Designing a minibinder against a plasmid stabilization protein

The binder covers a surface of the target, a plasmid stabilization protein, made up of several strands, the loops beside them and the end of the chain. This surface offers both hydrophobic side chains to lie against and polar groups for hydrogen bonding. The binder has 64 residues and meets the target with its first and second helices. All structures and binding effects described here, however plausible, are computed and not measured.

Target sequence: MTDQPWAVRLSPQAAKMLTELPEHAKETVRDVLDIAVRSPWGWPQWNTGDPEGEDVRAASVGQLSVIYVINRFTRNLSVLDVIWIG

Starting binder sequence: SREERIERFIEVNLFFFRSLKKNGESREDIEKAAEKVVRALKKGGVDEEKIKSFIAEVEKILSQ

The two are predicted to dock like this:
């Protein structure tokens, strides 16, 4: 029996940023999120001074950072920010 | 703006290194990860002074 898949949701701002990325950066975002849906807590915890933020994760690969929140109720990863410095 | 994106990228990576330090990662492993970030900043055309500031922040984390 396979686990239920996790779904990805993009904020409107993250979706807009994604459309503005060069193709190779879009591929990197896809690769990051493919890993995240398979292992939601596998990327490092991002802590903005809130000790209860265990479900907020940040993935940095090369010149890209992706920040998402794990929603256990809806089984969604909500992408809050996509940061590209290329 | 690009400057804001660079600052946010640096901030995210510094939080990551603070997490690694808190979780007991070795100085050597954190330094290797920081070198990757330095290469990404250089490739992105980031000012050398901002890169030096990032390195200083990593050293502060390792010294705590």
């Amino acid at each position: 029996m396979t686990d239920q898949p996790w779904a990805v949701r993009l904020s409107p701002q993250a979706a807009k940023m994604l459309t503005e990325l060069p193709e190779h950066a879009k591929e990197t975002v896809r690769d990051v999120l493919d890993i995240a849906v398979r292992s939601p807590w596998g990327w490092p915890q991002w802590n903005t001074g809130d000790p209860e933020g265990e479900d907020v994760r940040a993935a940095s690969v090369g010149q890209l950072s992706v920040i998402y929140v794990i929603n256990r109720f809806t089984r969604n990863l909500s992408v809050l920010d996509v940061i590209w410095i290329g | 703006s690009r400057e804001e994106r660079i600052e946010r990228f640096i901030e995210v990576n510094l939080f990551f290194f603070r997490s690694l330090k808190k979780n007991g990662e070795s100085r050597e492993d954190i330094e290797k990860a920081a070198e990757k970030v330095v290469r990404a900043l250089k490739k992105g055309g980031v000012d050398e002074e901002k890169i030096k500031s990032f390195i200083a922040e990593v050293e502060k984390i390792l010294s705590q």

Each variant is made from the best design so far and compared with it. Mutations are always in the binder, and they are carried forward only when the variant comes out ahead.

Variant 1 combines R5A, R8D and K43H. On the binder's first helix, Arg5 hydrogen-bonds to the backbone of target Trp84, while Arg8 forms a salt bridge with target Asp81 and rests against Ile83. On the second helix, Lys43 touches target Gln63. The combination is predicted to be damaging. No reliable bound structure emerges. Placing an aspartate near target Asp81 may turn attraction into repulsion, but the effects of the three mutations cannot be separated.

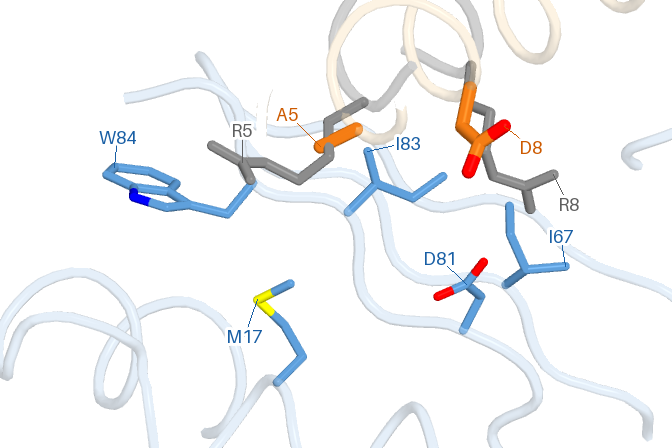
R5A and R8D beside target Asp81, Ile83 and Trp84, with old side chains in gray, new ones in orange and target residues in blue. Each close-up shows one of several predicted models, with close polar atoms joined by dashes; the text counts only contacts that most of the models share.

Variant 2 carries F9W and S19F. Binder Phe9 lies against target Gln63, Leu64, Ser65 and Ile85, whereas Ser19 only grazes target Gln45. This pair is predicted to be severely damaging, so the starting design stays. The binder cannot be placed with confidence, perhaps because one or both of the larger side chains lack room.

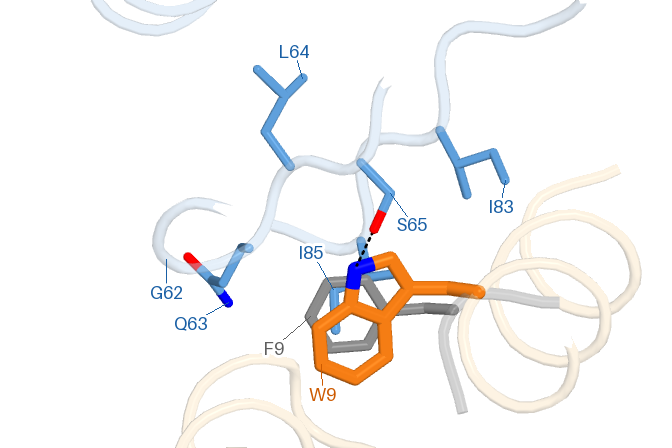
F9W among target Gln63, Leu64, Ser65 and Ile85.

Variant 3 makes the single mutation F15N, replacing a ring that contacts Trp46 and Asn47 in a target loop. It is predicted to be advantageous and becomes the best design so far. Asn15 only brushes those same residues, so the contacts do not explain the gain. A small polar side chain may simply suit this loop better than a bulky hydrophobic one.

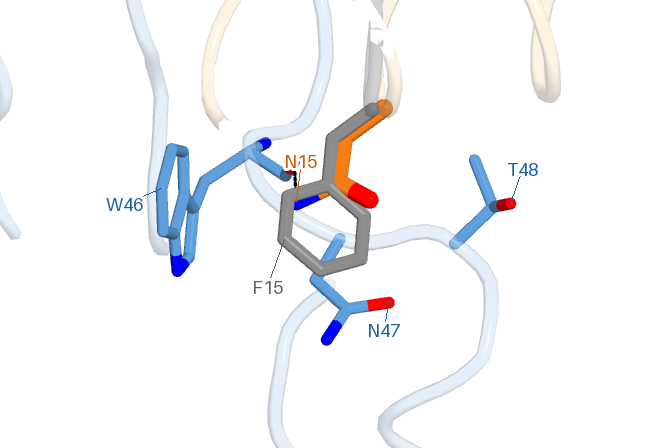
F15N next to target Trp46, Asn47 and Thr48.

In variant 4, R5Q changes the arginine that hydrogen-bonds to the backbone of target Trp84. The mutation is predicted to be advantageous and is kept. Gln5 preserves that bond and also lies against target Ile83. Elsewhere, binder Arg2 gains contact with target Ile85 and binder Ser19 with target Thr48, while Phe9 loses target Leu64. A backbone hydrogen bond needs no charged partner, and the shorter glutamine probably supplies it while fitting the strand more closely.

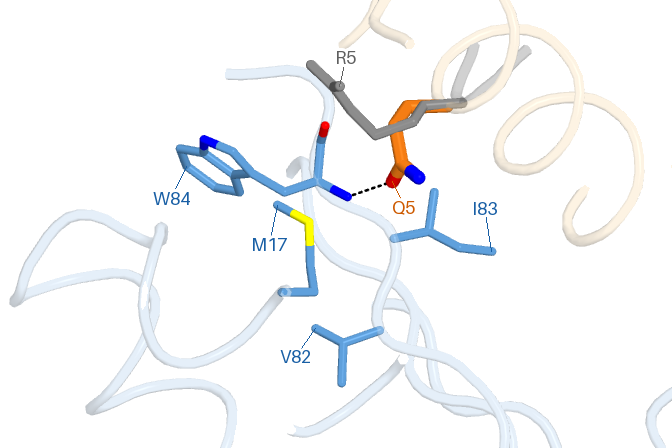
R5Q with target Met17, Val82, Ile83 and Trp84.

Variant 5 pairs R8L with N13Q. Binder Arg8 holds the salt bridge to target Asp81 and touches Ile83, while binder Asn13 scarcely reaches target Ser60 and Ser65. Together the mutations are predicted to be advantageous, and both are carried forward. Leu8 settles among target Trp46, Ile67 and Ile83, and Gln13 hydrogen-bonds to those serines. Binder Asn15 now bonds to the backbone of target Trp46 and contacts Asn47, although Ser19 slips from target Thr48. Covering a hydrophobic patch may repay the lost salt bridge, and glutamine's extra methylene may give its amide the necessary reach. Neither mutation can be credited alone.

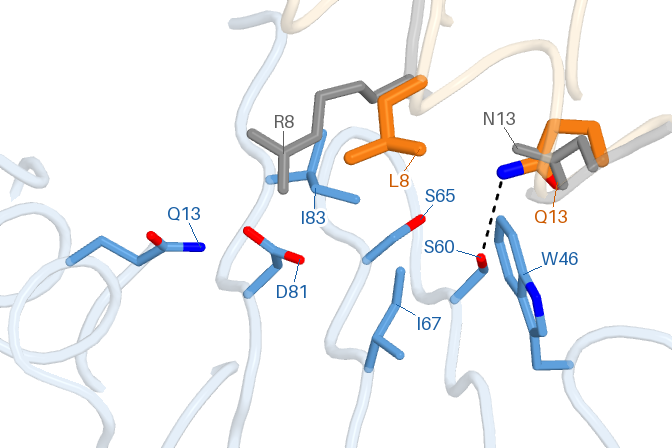
R8L and N13Q with target Trp46, Ser60, Ser65, Ile67, Asp81 and Ile83.

Variant 6 brings R2V, S19H and L41I. Binder Arg2 hydrogen-bonds to the backbone of target Ile85 and Gly86 and leans on Ile85. Binder Ser19 and Leu41 make only faint contact with target Thr48 and Ile85, respectively. The set is predicted to be severely damaging. There is no dependable complex to inspect. Valine's side chain cannot make arginine's hydrogen bonds, which is a plausible cause, though the other mutations may contribute.

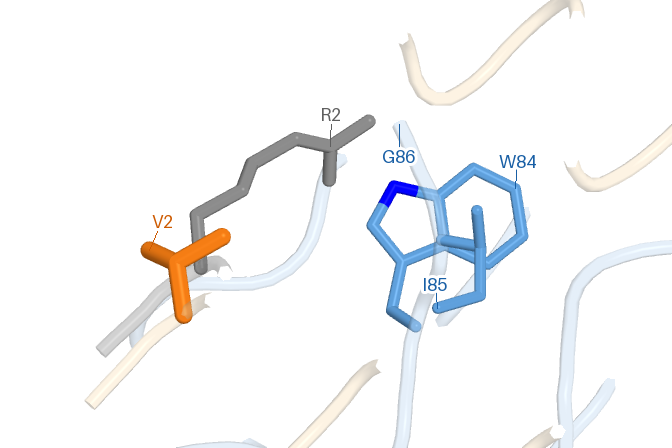
R2V near target Trp84, Ile85 and Gly86.

Variant 7, G44S, adds a side chain on the second helix, where glycine just skims target Gln63 and Ile85. It is predicted to be damaging. Ser44 hydrogen-bonds to target Gln63 and the Ile85 backbone, and both it and binder Ile6 rest against Ile85. However, binder Ala40 loses its backbone hydrogen bond to Gln63, and Arg2 no longer leans on Ile85. The new contacts seem to come at the cost of a better overall fit.

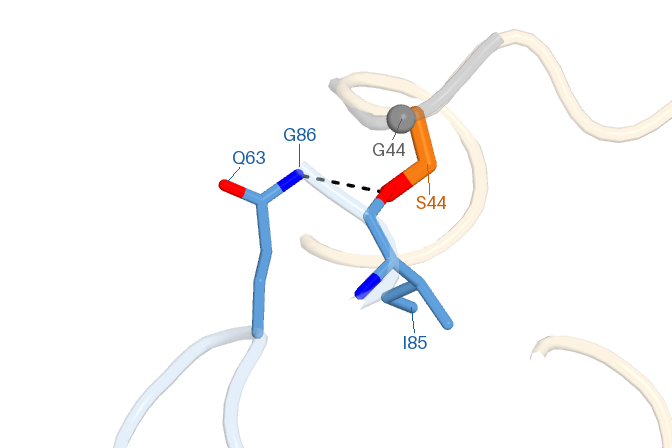
G44S beside target Gln63, Ile85 and Gly86.

Variant 8, G44M, replaces the same glycine, still in light contact with target Gln63 and Ile85. Methionine is predicted to be severely damaging, and the binder has no convincing placement. Since the larger replacement fares worse, the helix probably passes too close to the target here to accommodate a side chain.

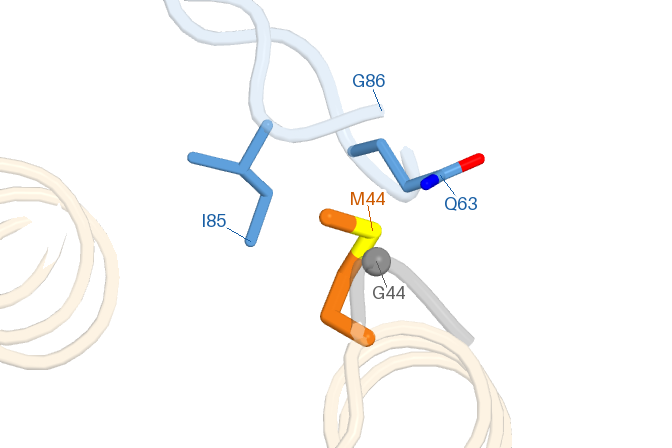
G44M beside target Gln63, Ile85 and Gly86.

Variant 9 combines R2G and Q5I. Binder Arg2 bonds to the backbone of target Ile85 and Gly86, and Gln5 bonds to that of target Trp84 while touching Ile83. The change is predicted to be severely damaging. Gly2 makes no lasting contact, and Ile5 only grazes target Met17, Ile83, Trp84 and Ile85. Binder Asn15 loses target Asn47, and Ala40 trades its hydrogen bond to target Gln63 for simple contact. Releasing the target's backbone appears to unsettle distant parts of the interface too.

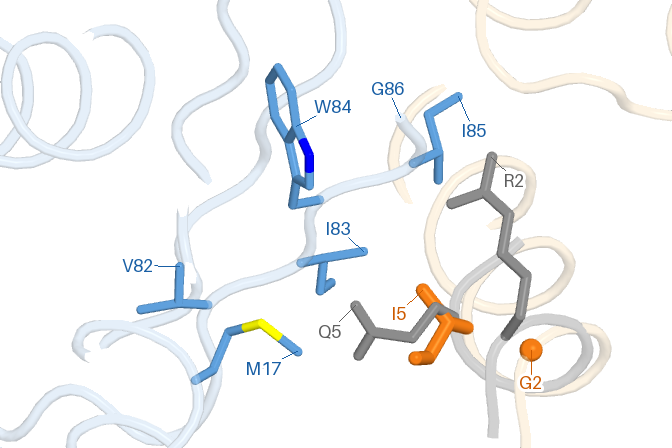
Q5I and R2G with target Met17, Ile83, Trp84, Ile85 and Gly86.

Variant 10 introduces R2E and L41K, altering the arginine bonded to target Ile85 and Gly86 and a leucine at the fringe of Ile85. These mutations are predicted to be severely damaging, and they leave the bound arrangement uncertain. Glutamate cannot donate hydrogen bonds to backbone carbonyls, and lysine may disturb the binder's own hydrophobic packing. Either could be responsible.

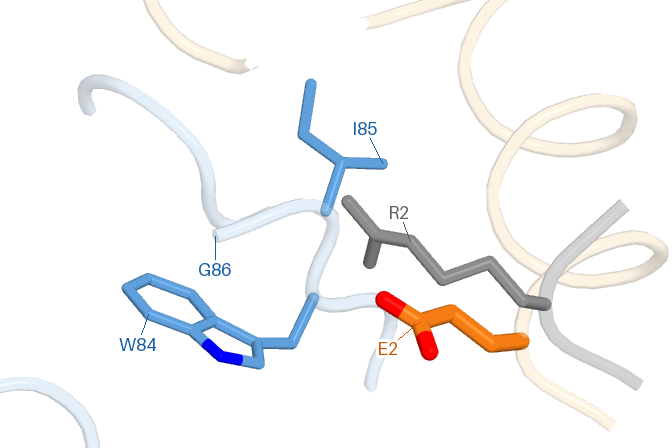
R2E, laid onto the earlier design's pose, near target Trp84, Ile85 and Gly86.

In variant 11, S19D replaces a serine that hardly meets target Thr48. Aspartate is predicted to be damaging. It makes fuller contact with Thr48, so the contacts alone do not account for the loss. One possibility is that the carboxylate sheds water without gaining a charged partner.

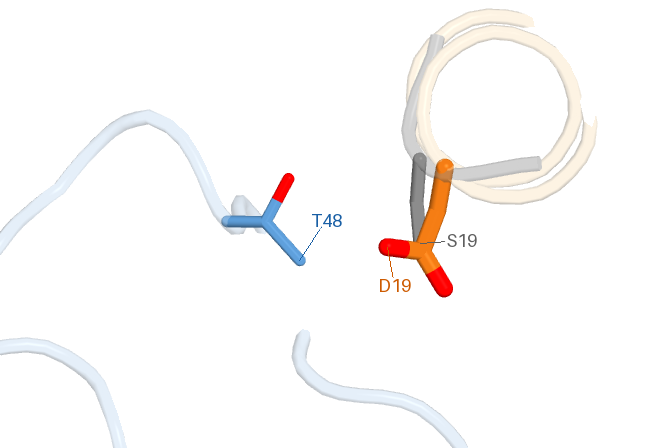
S19D next to target Thr48.

Variant 12 carries only R2M, at the residue that bonds to the backbone of target Ile85 and Gly86. It is predicted to be damaging. Met2 merely brushes target Trp84, and binder Ala40 touches target Gln63 without its former hydrogen bond. Methionine is long and flexible like arginine, so this single mutation suggests that arginine's charged, hydrogen-bonding tip is what matters.

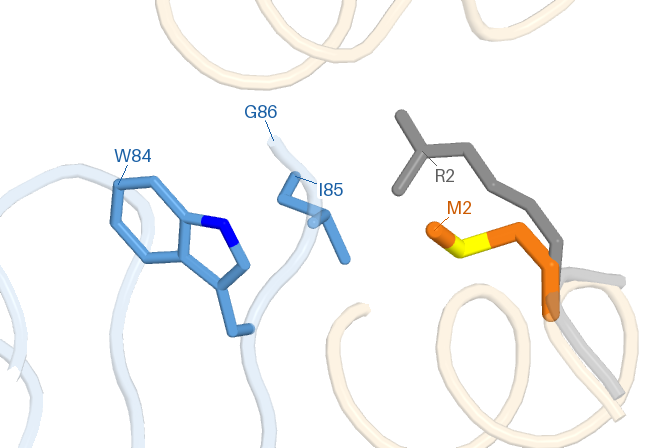
R2M near target Trp84, Ile85 and Gly86.

Variant 13 combines Q5R, F9I and K43R. Binder Gln5 engages target Ile83 and Trp84, Phe9 now lies against target Gln63, Ile83 and Ile85, and Lys43 touches target Gln63. The trio is predicted to be severely damaging, so variant 5 remains the best design so far. No trustworthy complex results. Q5R reverses an earlier gain, and isoleucine may cover less surface than the ring, but the share of each mutation is unknown.

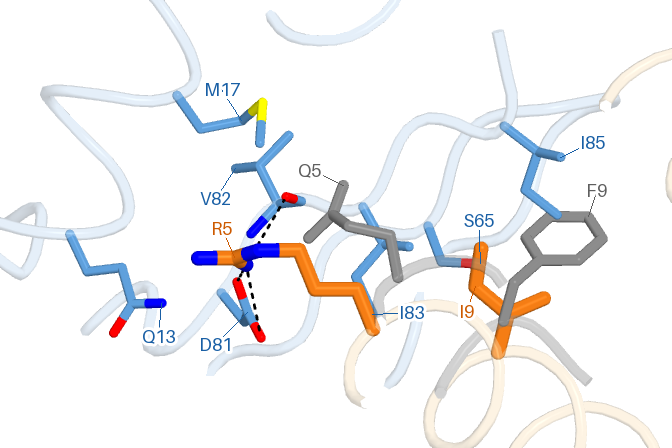
F9I and Q5R with target Met17, Ser65, Ile83 and Ile85.

Variant 14 combines F9Y, A40N and K43D. All three original residues meet target Gln63: Phe9 with a ring that also touches target Ile83 and Ile85, Ala40 through a backbone hydrogen bond, and Lys43 by resting against it. This set is predicted to be advantageous and becomes the best design so far. Tyr9 and Asn40 retain their predecessors' contacts, and each hydrogen-bonds to the backbone of target Gly62. Asn40 also fits against Gly62 and Gln63, while Asp43 largely withdraws. A firmer hold on this loop is the likely benefit, although no mutation is tested separately.

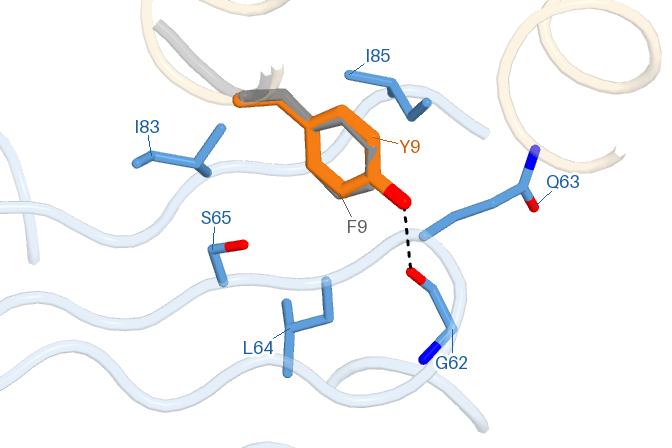
F9Y among target Gly62, Gln63, Ile83 and Ile85.

Variant 15, S19Q, changes the serine that lightly touches target Thr48. It is predicted to be tolerated, with essentially no change, and is not carried forward. Gln19 hydrogen-bonds to the backbone of target Gln45 and contacts Thr48. At the rim of the interface, such a bond may only just repay the cost of displacing water and ordering a flexible side chain.

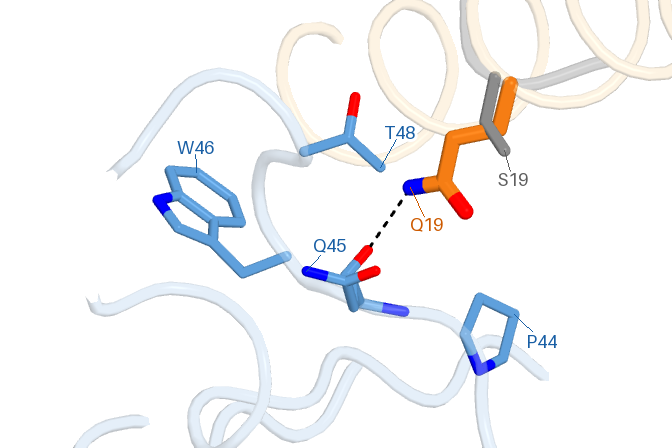
S19Q with target Pro44, Gln45, Trp46 and Thr48.

Variant 16, Q13L, replaces the binder glutamine that at this stage hydrogen-bonds to target Ser60. Leucine is predicted to be severely damaging. No well-defined complex is found. Its side chain is similar in size but cannot hydrogen-bond, so it probably leaves the serine hydroxyl covered and without a partner.

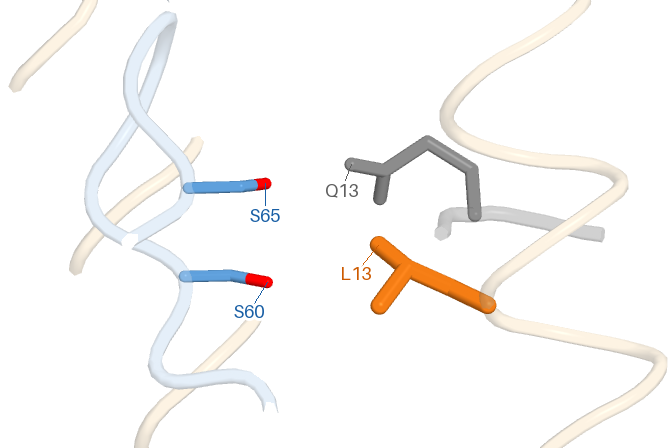
Q13L beside target Ser60 and Ser65.

The best design overall is variant 14, carrying R5Q, R8L, F9Y, N13Q, F15N, A40N and K43D. It is predicted to be far better than the starting design, and its interface is modelled with confidence.

Final binder sequence: SREEQIELYIEVQLNFFRSLKKNGESREDIEKAAEKVVRNLKDGGVDEEKIKSFIAEVEKILSQ

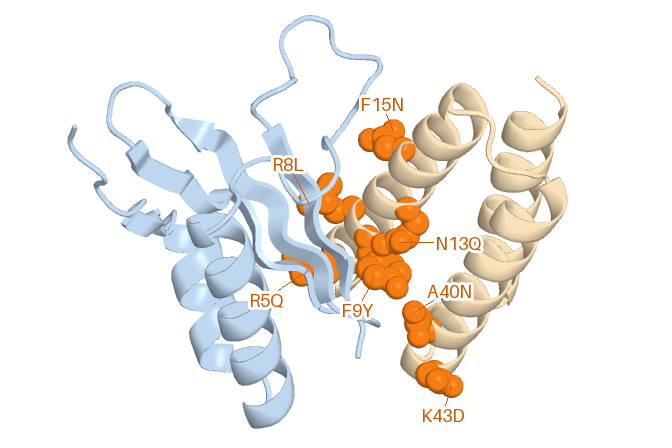
The whole final complex, with the target in pale blue, the binder in pale orange and side chains that differ from the start as orange spheres.

The predictions favor a binder with a hydrophobic center surrounded by hydrogen bonds, many of them to the target's backbone. In the center, binder Leu8 and Val12 cover target Trp46 and Ile67, and the ring at position 9 covers target Ile83 and Ile85. Binder Glu11 and Phe16 add contact with target Trp46 and Pro44, respectively, though like Val12 they are never varied. Around this center, the favored side chains are arginine at position 2 for the end of the target chain, glutamine at 5 for the Trp84 backbone, glutamine at 13 for Ser60 and asparagine at 15 for the Trp46 loop. Tyrosine at 9 and asparagine at 40, introduced together with Asp43, reach the backbone of target Gly62.

The predictions disfavor removing the binder's Arg2, putting leucine at 13 or aspartate at 19, and adding a side chain at Gly44. Tryptophan or isoleucine at 9 and aspartate at 8 are also suspect, though they appear only alongside other mutations. Added contacts do not by themselves improve predicted binding to this target, especially when they displace ones the binder already makes.